Designing a nanobody against a Kingella SPOR domain-containing protein

The target is a SPOR domain-containing protein from Kingella: MKKLCLALVLLTGISSAWAAGSAVQLGTFREADYAQRMVANAALAGVPASVKETKSADGTPMYHVRTPRMERQQAEQTVERLRKNQIDDCLILDN

The starting binder is a nanobody, numbered sequentially along its chain: QVQLQESGGGLVQPGGSLRLSCAASGTIISISRMGWYRQAPGKERELVASIRDEGWTNYAESVEGRFTISRDNVKNTLYLQMNSLKPEDTAMYYCRDRSSGSWGQGTQVTVSS

Predicted structure:
């Protein structure tokens, strides 16, 4: 009888995993090779980043270099760390 | 020092388009690190779009897909093509040269519903 109560609690917690965090966008590129170079430069600055491909309204691919999601304050600190390593004009994405 | 002069602002209806220009003059070698910023009344100045060499650009999430930054290195002119304008795009728009830290004087964009 007591085993059924634990299963219900675990199932209700899954939806909160979609809570928005902040990501840092280091730049956008039309060429994947340049995006991968930015990933390497970010790694040298101690910032893990990856490439995400999206398409503009006309179907043209764009390559975004972004960090994983983090707390807003950590994202602000990451932007400053990137700036001090000559990767400036980074943006915080809240959605 | 670099002198920056914005133009192309104005009053436009929602859904409309404007093209901003920023002419750079003075003792400059290149406009390799440039950006557009905006400031709405009562808000902090924010980066809208930036451009560097090697095809690097960056766009604020609120304008990506609607705005396009570009430059003409022969004319030393930076552009911002603004499409699908919304009332929340209303602001004073500023050009900045990141290398010198210079700002233009701004051009007003007003999107009236």
């Amino acid at each position: 009888m007591k085993k059924l109560c634990l299963a219900l609690v675990l199932l209700t917690g899954i939806s909160s995993a979609w809570a928005a965090g902040s990501a840092v966008q280091l730049g956008t590129f039309r060429e994947a090779d340049y995006a991968q170079r930015m990933v390497a430069n970010a790694a040298l600055a101690g910032v893990p980043a990856s490439v995400k491909e999206t398409k503009s309204a006309d179907g043209t691919p764009m390559y975004h270099v972004r960090t994983p999601r983090m707390e807003r304050q950590q994202a602000e600190q990451t932007v400053e760390r990137l700036r001090k390593n000559q990767i400036d004009d980074c943006l915080i994405l809240d959605n | 020092q670099v002198q920056l002069q914005e133009s192309g602002g104005g009053l436009v209806q929602p859904g409309g388009s404007l093209r901003l220009s920023c002419a750079a003059s003075g003792t400059i070698i290149s406009i390799s690190r440039m950006g557009w910023y905006r400031q709405a009344p009562g808000k902090e100045r924010e980066l809208v779009a930036s451009i560097r060499d090697e095809g690097w650009t960056n766009y604020a999430e609120s304008v990506e897909g609607r705005f396009t930054i570009s430059r003409d290195n022969v004319k030393n002119t930076l552009y911002l093509q603004m499409n699908s304008l919304k009332p929340e795009d209303t602001a004073m728009y500023y050009c900045r040269d990141r290398s010198s830290g210079s700002w233009g004087q701004g051009t007003q964009v007003t999107v009236s519903s």

Every structure and binding outcome here comes from prediction, and none has been measured.

Q: The binder's Ser50, in CDR2, rests against the target's Asp89. What does Ser50Gln do to the starting design?

A: The variant is predicted to bind better and becomes the parent, the design on which further trials build. Gln50 only grazes Asp89, but the binder's Arg33 and Arg52 gain salt bridges to it, while the binder's Asn58 loses its packing on the target's Gly27. The benefit may be indirect, through better pairing of charges.

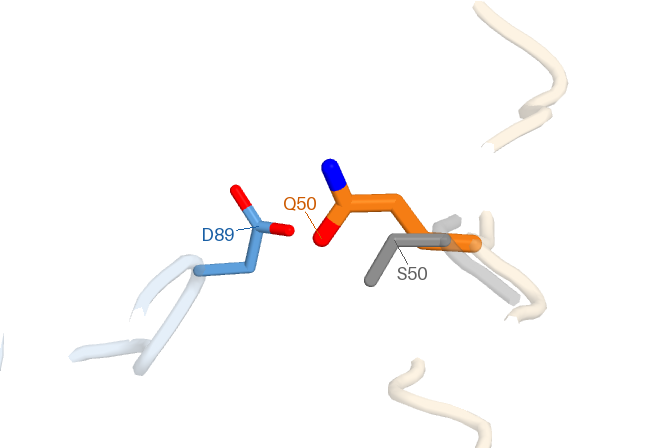
Ser50Gln beside the target's Asp89, with the old side chain in gray, the new one in orange and target residues in blue. These views use one predicted model apiece and draw its polar contacts as dashes; the discussion ignores those that don't recur across predictions.

Q: The binder's Thr57, in CDR2, pairs backbone to backbone with the target's Thr28 and also hydrogen-bonds to that backbone through its side chain. How does Thr57Ile fare?

A: Predicted affinity is far lower, and no reliable binding pose emerges. Isoleucine keeps threonine's branched shape but is larger and has no hydroxyl, which suggests that a small polar group matters beside the target's backbone.

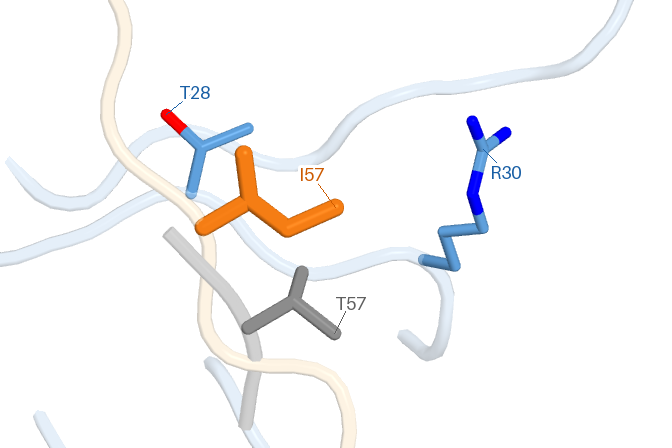
Thr57Ile with the target's Thr28 and Arg30.

Q: The binder's Tyr59, in CDR2, just brushes the target's Gln25 and Leu91. What follows from Tyr59Ile?

A: The modelled interface improves, so Ile59 joins Gln50 in the parent. Isoleucine touches the same residues just as lightly, and the binder's Leu47 stops packing on Leu91. These contacts do not explain the gain.

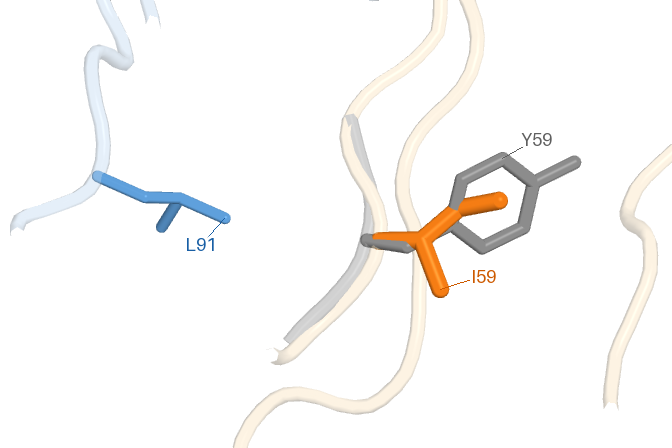
Tyr59Ile near the target's Leu91.

Q: The binder's Gly55, in CDR2, lightly touches the target's Thr28, Phe29 and Arg30. What is the effect of Gly55Thr?

A: It is predicted to be very harmful. Thr55 packs on the target's helix residue Tyr34. Elsewhere, the binder's Leu47 regains Leu91, its Ile59 backbone hydrogen-bonds to the target's Gln25, and its Glu61 trades packing on the target's Leu93 for a salt bridge with Arg69. Added contacts need not mean a better fit: the loop may depend on glycine's small size or backbone freedom.

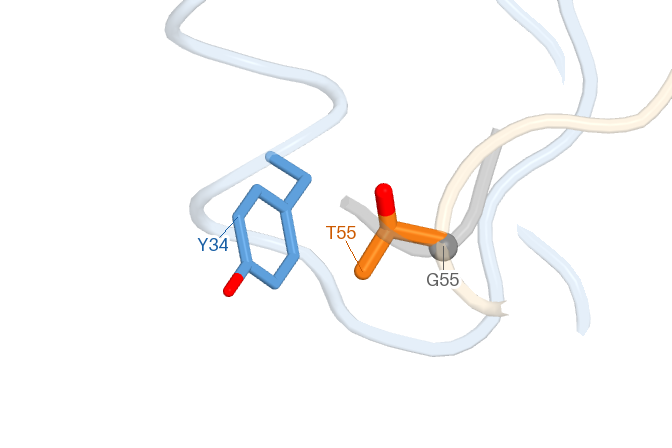
Gly55Thr with the target's Tyr34.

Q: The binder's Trp56, in CDR2, hydrogen-bonds to the backbone of the target's Leu26 and packs on Gly27, Phe29, Met38 and Asp89. What happens with Trp56Tyr?

A: This variant is predicted to bind much worse, and its placement on the target is uncertain. Tyrosine is also aromatic and can donate a hydrogen bond, but it probably cannot match both the breadth of the indole ring and the position of its NH.

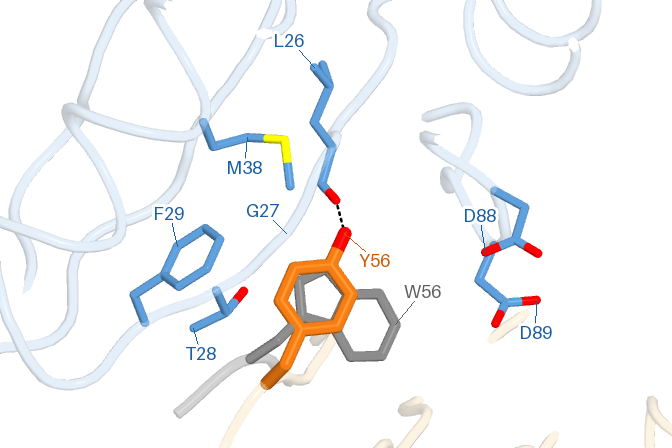
Trp56Tyr among the target's Leu26, Gly27, Phe29, Met38 and Asp89.

Q: The parent's Gly55 skims the target from Thr28 to Arg30. How does an aromatic ring do there, in Gly55Phe?

A: The modelled interface deteriorates sharply. Phe55 lies against the target's Glu31 and Tyr34. In the binder, Leu47 regains Leu91, Gln50 hydrogen-bonds to the Asp89 backbone and Arg52 bridges to Asp88, but Trp56 loses Gly27. A side chain here may shift the loop and unsettle the neighboring tryptophan.

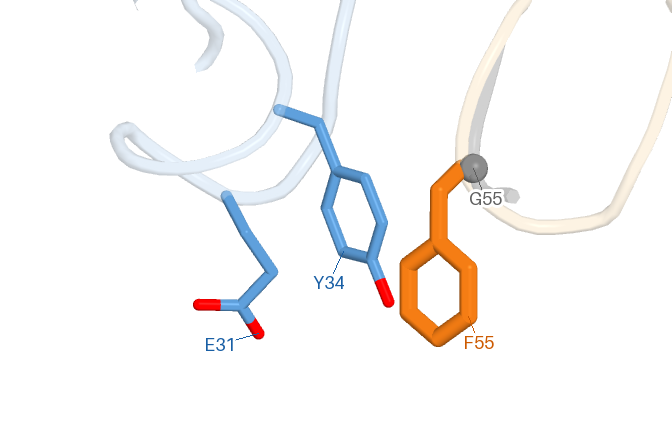
Gly55Phe with the target's Glu31 and Tyr34.

Q: The binder's Arg98, in CDR3, forms a salt bridge with the target's Asp89. What does Arg98Ile bring?

A: It is predicted to impair binding. Ile98 makes no lasting contact with the target, presumably because a short, uncharged side chain can neither reach nor attract the carboxylate.

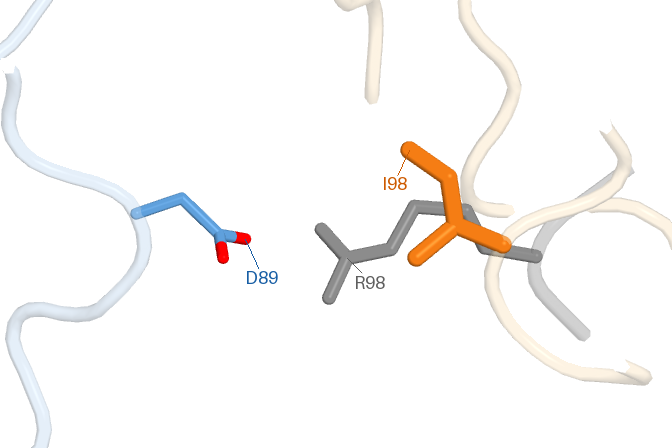
Arg98Ile and the target's Asp89.

Q: At the binder's Gly55, with its faint contacts to the target's Thr28, Phe29 and Arg30, what comes of the flexible, polar substitution Gly55Gln?

A: Predicted affinity is lower, though the drop is smaller than with threonine or phenylalanine. Gln55 packs on the target's Tyr34. The binder's Leu47, Gln50 and Arg52 gain the same contacts as with phenylalanine, while Trp56 comes away from both Gly27 and Asp89. Flexibility may soften the cost of replacing glycine without removing it.

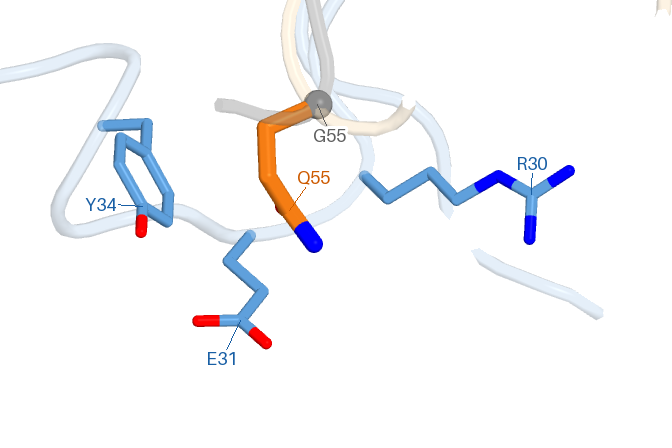
Gly55Gln near the target's Arg30, Glu31 and Tyr34.

Q: The binder's Asn58, in CDR2, hydrogen-bonds to the backbones of the target's Gln25 and Asp89 and to the Gln25 side chain, and packs on Leu91. What results from Asn58Phe?

A: Binding is predicted to be far worse, with no trustworthy pose. Asparagine's amide can both donate and accept hydrogen bonds, here linking a target strand to a target loop. A phenyl ring cannot stand in for those bonds and is probably too bulky for the space.

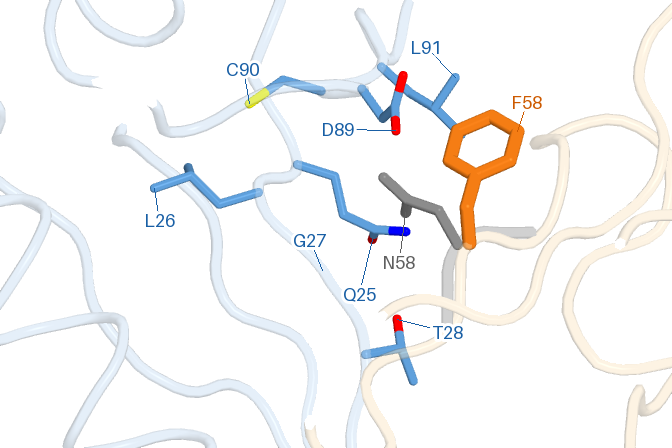
Asn58Phe laid onto the parent's pose, with the target's Gln25, Asp89 and Leu91.

Q: The binder's Trp56 spans the target's Gly27, Phe29, Met38 and Asp89 while bonding to the Leu26 backbone. How does the aliphatic substitution Trp56Leu compare?

A: It is predicted to impair binding severely, and the complex cannot be modelled with confidence. Leucine is hydrophobic but smaller, and its side chain offers no hydrogen bond. Together with the tyrosine result, this points to a site that suits tryptophan in particular.

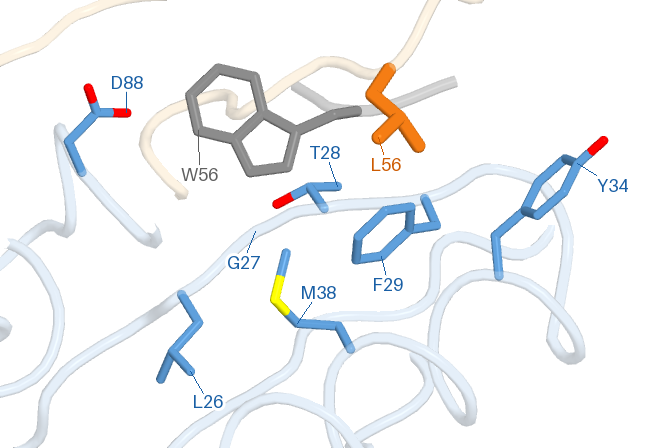
Trp56Leu with the target's Leu26, Gly27, Phe29 and Met38.

Q: The binder's Arg52, in CDR2, is salt-bridged to the target's Asp89. What is the outcome of Arg52Ser?

A: Predicted affinity falls steeply, and no dependable pose is found. Serine is polar but lacks both the reach and the charge of arginine, the likely requirements beside this acidic loop.

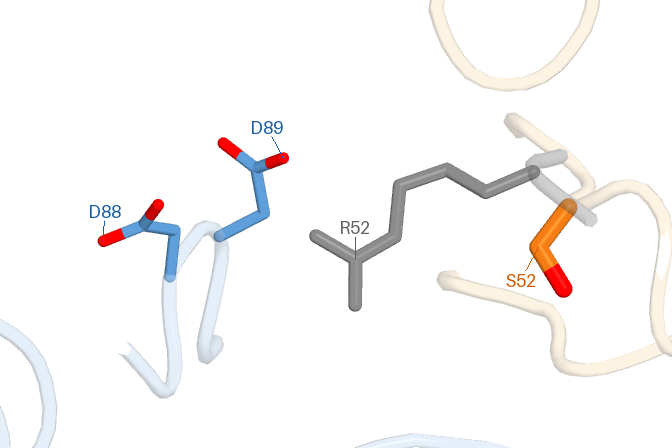
Arg52Ser laid onto the parent's pose, with the target's Asp88 and Asp89.

Q: The binder's Arg33, in CDR1, also pairs with the target's Asp89. What does Arg33Tyr do?

A: The substitution is predicted to be strongly harmful, leaving the binding pose in doubt. Tyrosine is large and can hydrogen-bond, but it is neutral, so lost charge is a plausible cause.

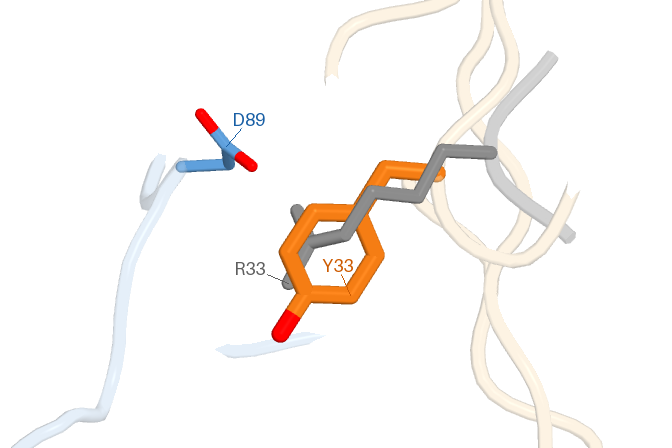
Arg33Tyr and the target's Asp89.

Q: And what happens when a small side chain replaces the binder's Arg33, the partner of the target's Asp89, in Arg33Ser?

A: This design too is predicted to bind far worse. Ser33 has no persistent contact with the target. Since a large and a small neutral residue both fare poorly, the positive charge is probably what counts.

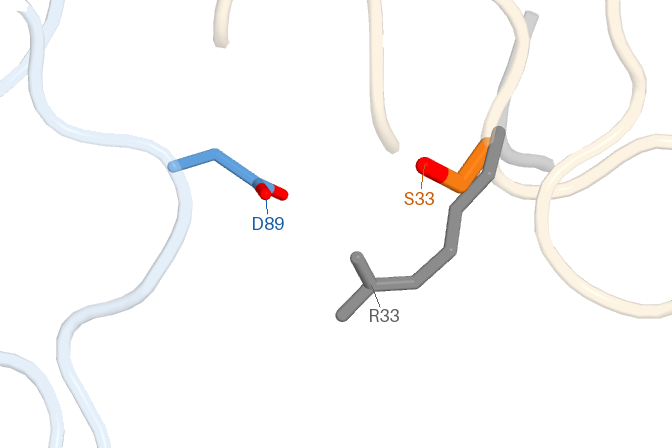
Arg33Ser and the target's Asp89.

Q: Returning to the binder's Arg98 and its salt bridge with the target's Asp89, how does Arg98His perform?

A: The modelled interface deteriorates greatly, and His98 keeps no stable hold on the target. Histidine is shorter than arginine and mostly uncharged at neutral pH, so like isoleucine it probably cannot supply the bridge. The contacts leave unexplained why it costs more than isoleucine.

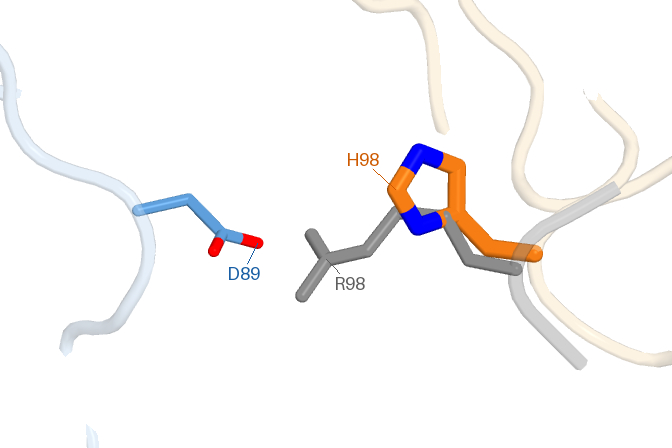
Arg98His and the target's Asp89.

Q: The binder's Ile31, in CDR1, has no consistent contact with the target. What does Ile31Gly change?

A: It is predicted to improve binding, and Gly31 is carried into the parent. Glycine makes no regular contact either, so the contacts give no reason for the gain. An effect on the shape of CDR1 is possible, but only a guess.

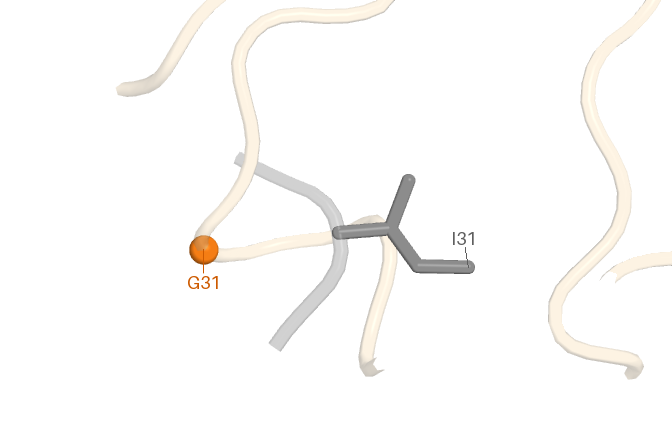
Ile31Gly, with the old binder laid onto the new pose and no target residue close enough to draw.

Q: With Gly31 in place, the binder's Gly55 still grazes the target's Thr28, Phe29 and Arg30. How does Gly55Thr fare in this parent?

A: Once more, predicted affinity is much lower. Thr55 packs on the target's Tyr34, while the binder's Trp56 loses Met38 and its Glu61 loses hydrogen bonds to the backbones of the target's Asp94 and Asn95. As before, replacing glycine seems to disturb the fit beyond its own position.

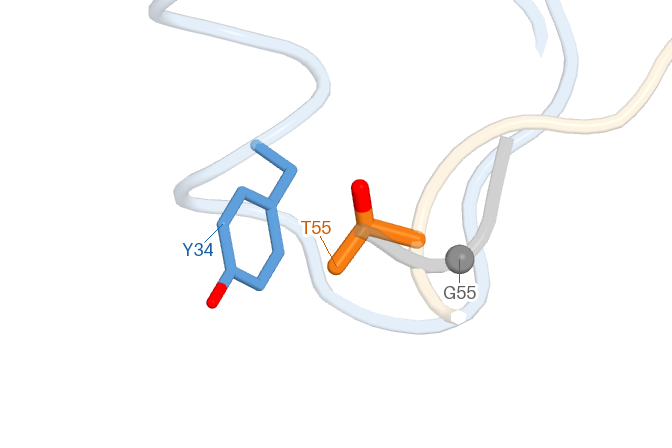
Gly55Thr in the Gly31 parent, with the target's Tyr34.

The best design overall is Ile31Gly/Ser50Gln/Tyr59Ile. It is predicted to bind far better than the start, although confidence in its modelled interface is only moderate.

Its sequence is: QVQLQESGGGLVQPGGSLRLSCAASGTIISGSRMGWYRQAPGKERELVAQIRDEGWTNIAESVEGRFTISRDNVKNTLYLQMNSLKPEDTAMYYCRDRSSGSWGQGTQVTVSS

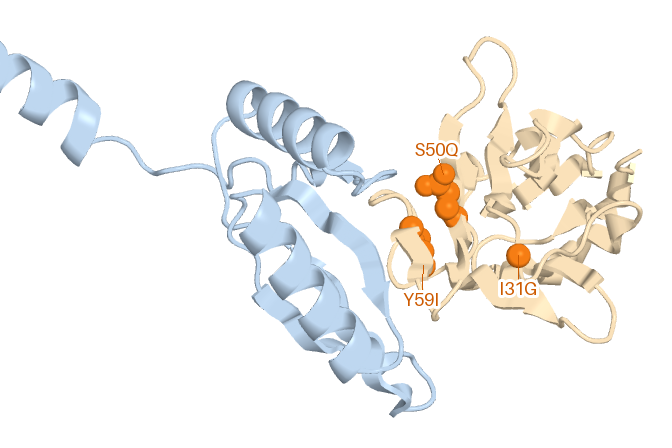
The final complex, with the target in pale blue, the binder in pale orange and the side chains that differ from the start as orange spheres.

Against this target, the predictions favor a CDR2 that fits closely along the strand from Gln25 to Phe29. In the binder, that means tryptophan at 56 to cover Gly27, Phe29 and Met38 and bond to the Leu26 backbone, threonine at 57 to pair with Thr28, and asparagine at 58 to link Gln25 with Asp89. Position 55 does best as glycine, even though every replacement tried packs on the target's Tyr34. The binder's Glu54 also rests on Tyr34, and its framework Glu61 meets the target's Leu93, Asp94 and Asn95, but neither is tested by substitution.

The predictions also favor long, positive side chains facing the target's Asp89. The binder's Arg52 and Arg98 bridge to it in the final model, and Arg33 appears worth keeping even though its bridge is not among that model's steady contacts. The gains come from glutamine at 50, isoleucine at 59 and glycine at 31, positions with modest or no direct contact. The changes to avoid are neutralizing the arginines, shrinking Trp56, making Thr57 or Asn58 hydrophobic, and giving position 55 a side chain.